The target was the transcription antitermination protein NusB: MHRAGLIPAGGAAASVTSVPGFGTRREAREDALAVLYEAEIAGGSSQEALGRRAVPPSDYAVEIALGVDADRERLDGLLRSHLVGWRLERLAVVDRALARMAAWELAHRDDVPTGVVLSEAVALATQYCGGDSPRFLNGVLRAVADEVRGIT

The starting nanobody, numbered sequentially rather than by an antibody scheme: QVQLVESGGGLVQPGGSLRLSCAASGFTFTDYFMYWVRQPPGKGLEWVSGIVKKGDFTIYADSVEGRFTIIRDNDKKMVYLQMTSLKTEDTAVYYCAKGRKSRSEGGLSYEGQGTQVTVSS

Here is the predicted structure of the unmutated complex.
């Protein structure tokens, strides 16, 4: 039997085999955020951003990036209805991409607990966004969650 | 055990068309995105196309966008690659591959022997 082969992911061959479980969806969310950001900076689609990559990211990252684009108007509507005193267009690109991704998970992935979506969004905002973004995004996204999943 | 069996390759002139097939078995086919990857002569593997679980979204590498179409049939556990407007640089062994769950898995996983596509005048 031939051994299965892998296409190297962005550099030297991986020396550590990944183990499914802890952090796999966090890694996917990071990759999806990068795709969404790149798409916005380039003025194009997530499909176009994915096509430029040497290796597509994990399946969940692809699913998020394509899903956000497919549902953009609805997701933006949800976000706008809960952005008190702010315009969606005035958020930093990273903040907007993160908000769209989290809103997508809340709206489309009922298998991901609300608390997980919110905590992951805060973690990413802490890592990639400035200032008060984590607190701000947590507030907006909790309101979106209440609307699409009900108050719990 | 996982099996991916590619077929449909051959010799074709530039500008021609070809349809590749991949028969999948030994895993829950509908749980995975599916991809085509290729290995040009003397080069490493490169991804070509991907398709989500339900088949309603597809992605393509820039080099094949607009010329190739990936299709899946979940009932028959088949993946297809319809290639048109073939160029000599499309010459490669083509493999189908399962998607991956984590970026630290390194890359896309392939299992089959591949199918040779040769584009020459």
């Amino acid at each position: 039997m031939h051994r299965a082969g892998l296409i190297p992911a962005g550099g030297a061959a991986a020396s550590v085999t990944s183990v499914p479980g802890f952090g796999t969806r966090r890694e996917a969310r990071e990759d999806a955020l990068a795709v969404l950001y790149e798409a916005e900076i380039a003025g194009g689609s997530s499909q176009e951003a994915l096509g430029r990559r040497a290796v597509p990211p994990s399946d969940y990252a692809v699913e998020i990036a394509l899903g956000v684009d497919a549902d953009r108007e609805r997701l933006d509507g949800l976000l706008r209805s809960h952005l008190v005193g702010w315009r969606l267009e005035r958020l930093a690109v990273v903040d907007r991409a993160l908000a769209r991704m989290a809103a997508w998970e809340l709206a489309h992935r009922d298998d991901v607990p609300t608390g997980v979506v919110l905590s992951e969004a805060v973690a990413l905002a802490t890592q990639y966004c400035g200032g008060d973004s984590p607190r701000f995004l947590n507030g907006v996204l909790r309101a979106v969650a209440d609307e699409v999943r009900g108050i719990t | 055990q996982v099996q991916l069996v590619e077929s449909g390759g051959g010799l074709v002139q530039p500008g021609g068309s070809l349809r590749l097939s991949c028969a999948a078995s030994g895993f829950t086919f509908t749980d995975y995105f599916m991809y085509w990857v290729r290995q040009p002569p003397g080069k490493g593997l490169e991804w070509v196309s991907g398709i989500v679980k339900k088949g309603d979204f597809t992605i393509y590498a820039d080099s094949v966008e607009g010329r190739f179409t990936i299709i899946r049939d979940n009932d028959k556990k088949m993946v297809y690659l319809q290639m048109t407007s073939l160029k000599t640089e499309d010459t490669a062994v083509y493999y189908c591959a399962k998607g991956r769950k984590s970026r630290s898995e390194g890359g896309l996983s392939y299992e089959g022997q591949g199918t040779q596509v040769t584009v020459s005048s």

All structures and binding effects here were computed from models of the interface, not measured.

## Step 1: Leu108Ile

The Leu108Ile variant showed reduced predicted binding compared with its parent, the starting design. Binder Leu108 had rested against the target's loop residues Ile7 and Pro56, and with isoleucine there the nanobody could not be placed reliably. The two side chains are equally large and similarly hydrophobic, so the position of the branch probably mattered. Leu108 stayed.

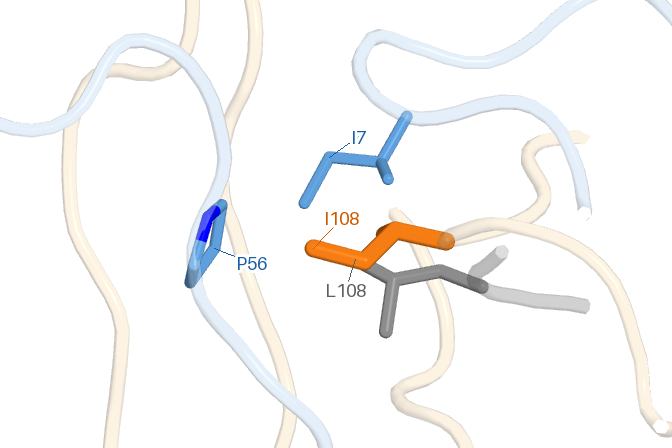
Leu108Ile, with the old side chain in gray, the new one in orange, and target Ile7 and Pro56 in blue. Dashes in these pictures mark polar contacts in a single prediction; the discussion ignores those that don't recur across predictions.

## Step 2: Tyr35Val

Relative to the parent, predicted binding deteriorated sharply with Tyr35Val. Binder Tyr35 had lain against target Pro56, whereas the variant gave no dependable complex. Aromatic rings pair well with proline, and valine was probably too short to fill the same space. The edit was dropped.

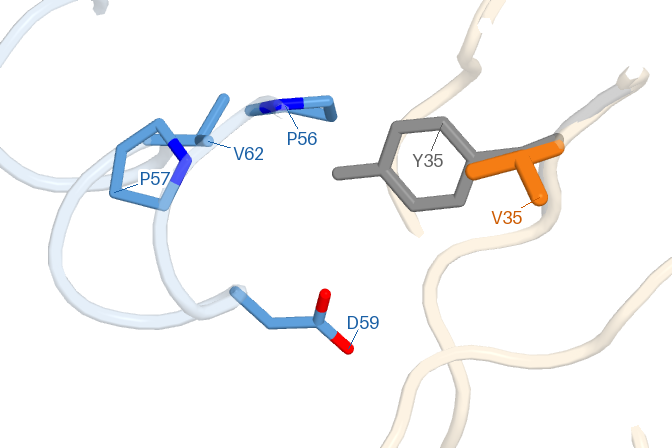
Tyr35Val laid onto the parent's pose, with target Pro56, Pro57, Asp59 and Val62.

## Step 3: Ile59Tyr

The computed effect of Ile59Tyr on binding was negative. Binder Ile59 had sat against Leu50 and Leu66, a hydrophobic patch on the target's helices. The tyrosine variant's placement was uncertain, but a long, rigid ring with a polar tip may have fitted that patch poorly. The parent was kept.

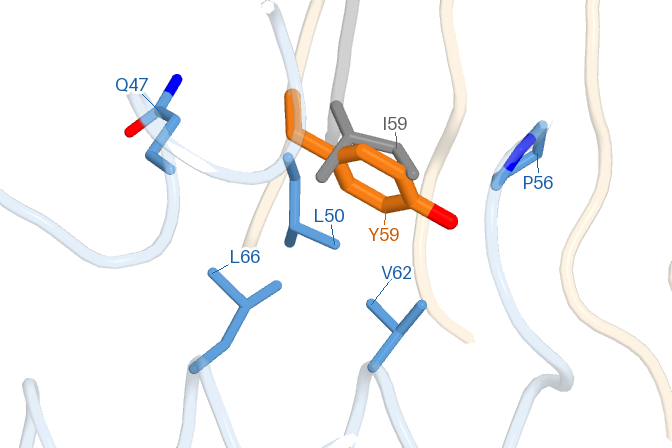
Ile59Tyr near target Gln47, Leu50, Val62 and Leu66.

## Step 4: Ile59Val

The predicted affinity of the Ile59Val variant came out far behind the parent's. Binder Ile59's contacts with target Leu50 and Leu66 gave way to an unreliable model. Valine is also hydrophobic and beta-branched, only one carbon smaller, which suggests that isoleucine's full reach was needed. Isoleucine remained.

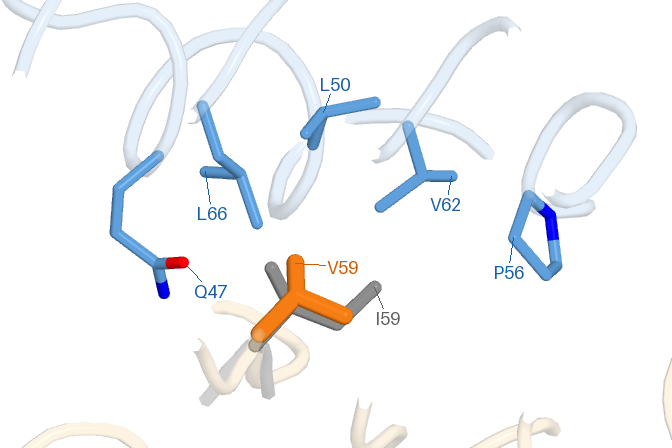
Ile59Val with target Leu50, Pro56, Val62 and Leu66.

## Step 5: Ile59Glu

The Ile59Glu variant was predicted to bind the target much worse and was discarded. No convincing arrangement of the two proteins emerged. In the parent's geometry, glutamate would have put a charge beside target Leu50 and Leu66, and leucines cannot replace the hydrogen bonds a carboxylate gives up on leaving water. That was a likely cause of the loss.

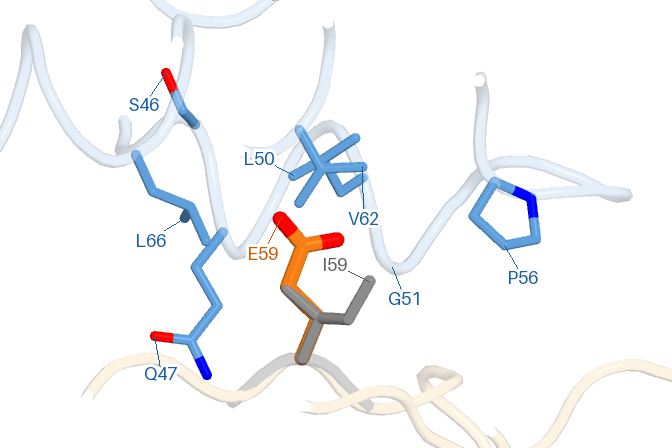
Ile59Glu laid onto the parent's pose, among target Gln47, Leu50, Gly51 and Leu66.

## Step 6: Tyr35Gly

Tyr35Gly was strongly unfavorable for modelled binding. It removed the binder ring that had met target Pro56, and the docking became uncertain. Glycine probably left a gap and may also have loosened the nanobody's own beta strand. The parent stood.

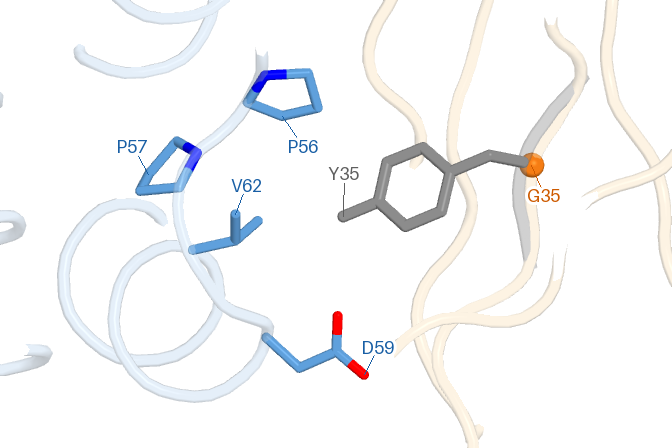
Tyr35Gly superimposed on the parent's pose, with target Pro56, Pro57, Asp59 and Val62.

## Step 7: Tyr35His

The Tyr35His variant showed greatly reduced predicted binding. Histidine offered a ring for target Pro56, yet yielded no trustworthy complex. Taken with valine and glycine, this suggested that the site needed tyrosine's larger surface or its hydroxyl, and that a small polar ring was not enough. Binder Tyr35 was retained.

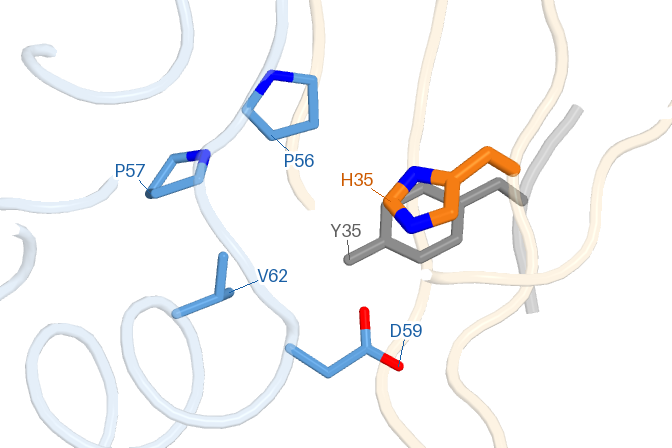
Tyr35His beside target Pro56, Pro57, Asp59 and Val62.

## Step 8: Ser102Ala

Relative to the parent, predicted binding was essentially unchanged by Ser102Ala. Both serine and alanine at this binder position touched target Thr24, although the nanobody's pose shifted. The hydroxyl therefore seemed dispensable. With no gain, the edit was not carried forward.

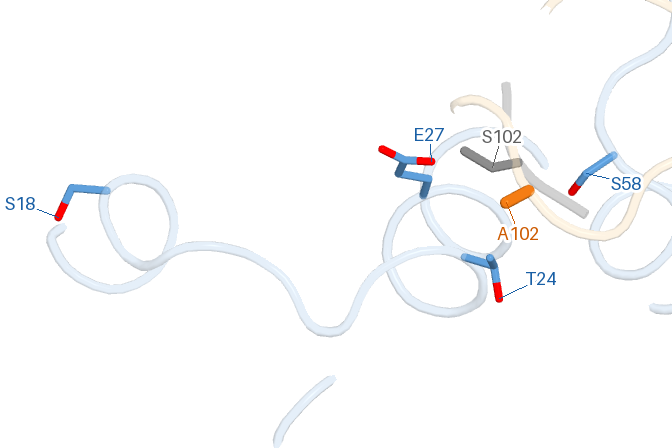
Ser102Ala with target Ser18, Thr24, Glu27 and Ser58.

## Step 9: Phe33Leu

The predicted effect of Phe33Leu on binding was positive, and this variant became the parent. Like phenylalanine, binder Leu33 nestled against target Asp59, Val62 and Glu63 and made a hydrogen bond from its backbone to that aspartate. The unchanged contacts did not explain the gain. Possibly a smaller aliphatic side chain settled more easily against a valine flanked by acidic residues.

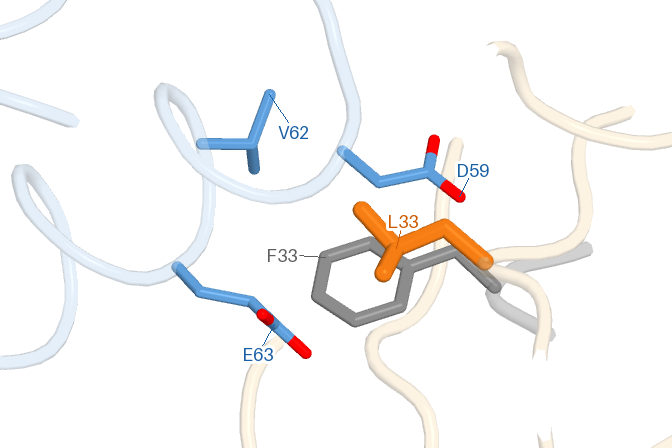
Phe33Leu beside target Asp59, Val62 and Glu63.

## Step 10: Gly99Tyr

Set against the new parent, the Gly99Tyr variant fell far behind in computed affinity. Binder Gly99 had only grazed target Asp59, and the variant had no well-defined binding mode. There may have been no room for a ring, or the binder's CDR3 loop may have needed glycine's backbone freedom. Glycine stayed.

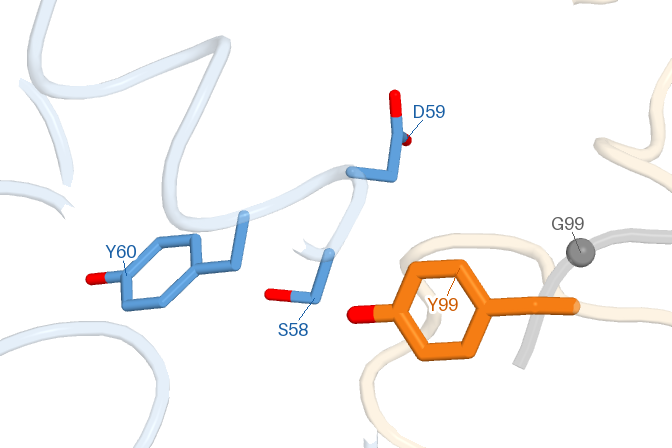
Gly99Tyr near target Ser58, Asp59 and Tyr60.

## Step 11: Arg100Gln

The Arg100Gln variant was predicted to bind worse and was set aside. Binder Gln100 preserved arginine's hydrogen bond to the backbone of target Pro56, its contact with target Ser58, and the hydrogen bonds from its own backbone to target Asp59. What disappeared was the contact with target Pro57. Arginine's longer side chain thus seemed to add useful packing along this loop, though its charge may have helped too.

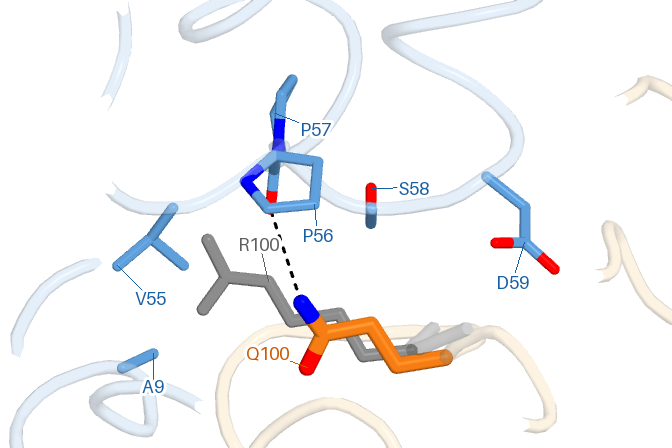
Arg100Gln along target Pro56, Pro57, Ser58 and Asp59.

## Step 12: Lys101Ser

Lys101Ser was unfavorable for predicted binding. Binder Lys101 had lightly brushed target Thr24, Ser58 and Asp59, while serine stayed near the first two but no longer reached the aspartate. Losing a positive charge close to that acid was a plausible cause, since charges attract even without tight contact. Lysine was kept.

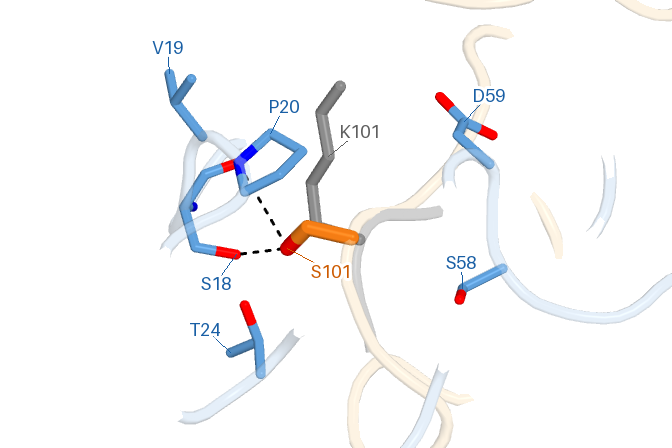
Lys101Ser with target Pro20, Thr24, Ser58 and Asp59.

## Step 13: Lys101Gly

The Lys101Gly variant showed much weaker predicted binding and was rejected. The binder lysine's light contacts with target Thr24, Ser58 and Asp59 gave way to a model too uncertain to interpret. Glycine removed the charge just as serine had, so the larger loss may have reflected added flexibility in the loop carrying binder Arg100.

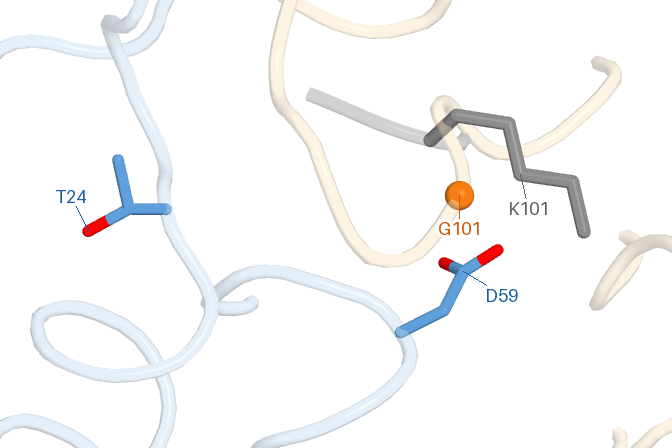
Lys101Gly near target Thr24 and Asp59.

## Step 14: Phe57Leu

Relative to the parent, predicted binding improved with Phe57Leu, which was carried forward alongside Phe33Leu. Binder Leu57 covered target Leu66 and Ala70, as phenylalanine had.

The contacts changed elsewhere. Target Gln47 lost its hydrogen bond to the backbone of binder Thr58, but gained one from binder Glu65, plus a contact with binder Ile59. Binder Arg103 also added a hydrogen bond to the backbone of target Glu27. The smaller side chain may have let the interface settle while keeping the hydrophobic patch covered.

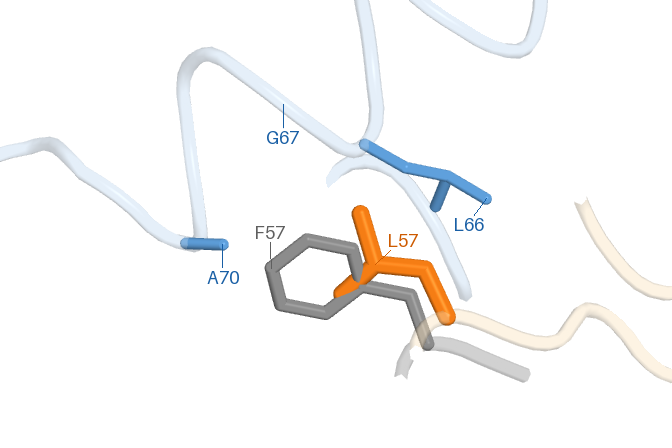
Phe57Leu beside target Leu66, Gly67 and Ala70.

## Step 15: Val52Thr

The modelled effect of Val52Thr on binding was about neutral. Binder Val52 had been in marginal contact with target Glu63 and Leu66, and threonine skimmed only the leucine. So lightly engaged a position apparently tolerated a polar side chain of similar shape. The parent kept valine.

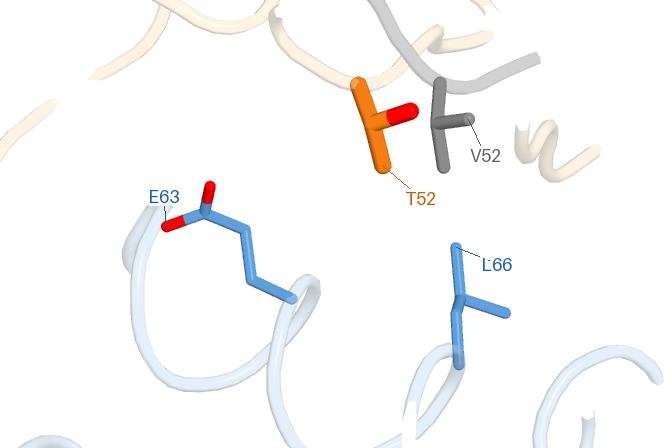
Val52Thr with target Glu63 and Leu66.

## Step 16: Arg103His

The predicted affinity of the Arg103His variant came out roughly even with the parent's. Binder Arg103 had formed salt bridges with target Glu30 and Asp31, and had leaned on target Glu27 while hydrogen-bonding to its backbone. Histidine kept the packing against Glu27 and made a hydrogen bond to Asp31. The salt bridges apparently added little beyond that, perhaps because water competed for the charges. The edit was not adopted.

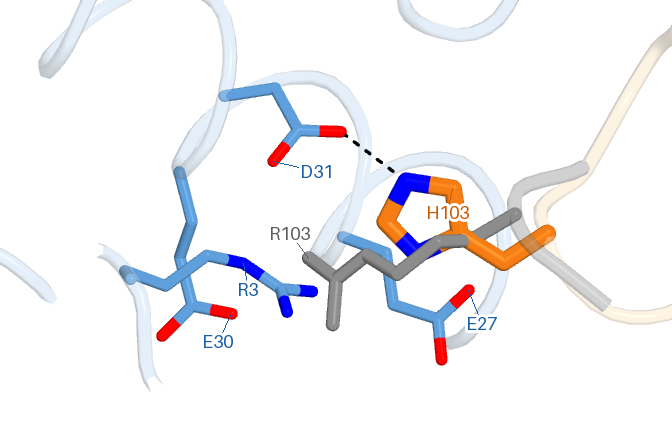
Arg103His near target Glu27, Glu30 and Asp31.

## The resulting design

The best design overall was Phe33Leu/Phe57Leu: QVQLVESGGGLVQPGGSLRLSCAASGFTFTDYLMYWVRQPPGKGLEWVSGIVKKGDLTIYADSVEGRFTIIRDNDKKMVYLQMTSLKTEDTAVYYCAKGRKSRSEGGLSYEGQGTQVTVSS

It was predicted to bind far better than the starting nanobody, with moderate confidence in the modelled interface.

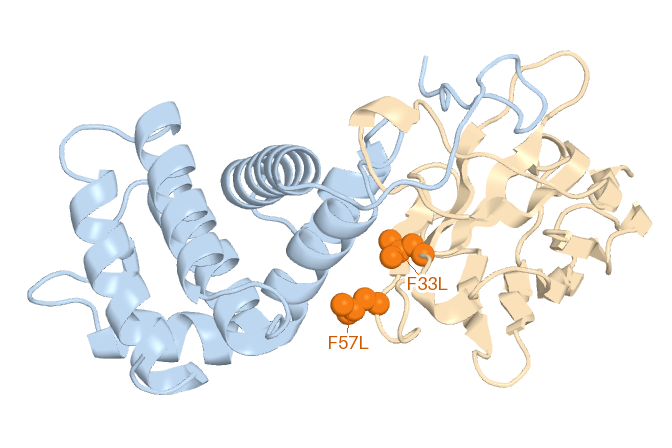
The whole final complex, with the target in pale blue, the binder in pale orange, and the Phe33Leu/Phe57Leu side chains as orange spheres.

The predictions favored closely fitted hydrophobic side chains at the core of this interface. On the binder, that meant leucine over phenylalanine at position 33, against target Val62 and its acidic neighbors, and at position 57, against target Leu66 and Ala70. It also meant keeping binder Ile59 on target Leu50 and Leu66, and binder Tyr35 and Leu108 on target Pro56. Binder Trp47 met that proline too, but was never varied.

In the binder's CDR3, the models favored Gly99 followed by the long, basic Arg100 and Lys101. The arginine ran along target Pro56 to Asp59, and in the final complex the lysine formed a salt bridge with that aspartate. Binder positions 52, 102 and 103 each tolerated the one replacement tried.

The predictions argued against a smaller residue at binder position 35, a shorter, aromatic or acidic one at 59, bulk at 99, shorter neutral residues at 100 or 101, and isoleucine at 108.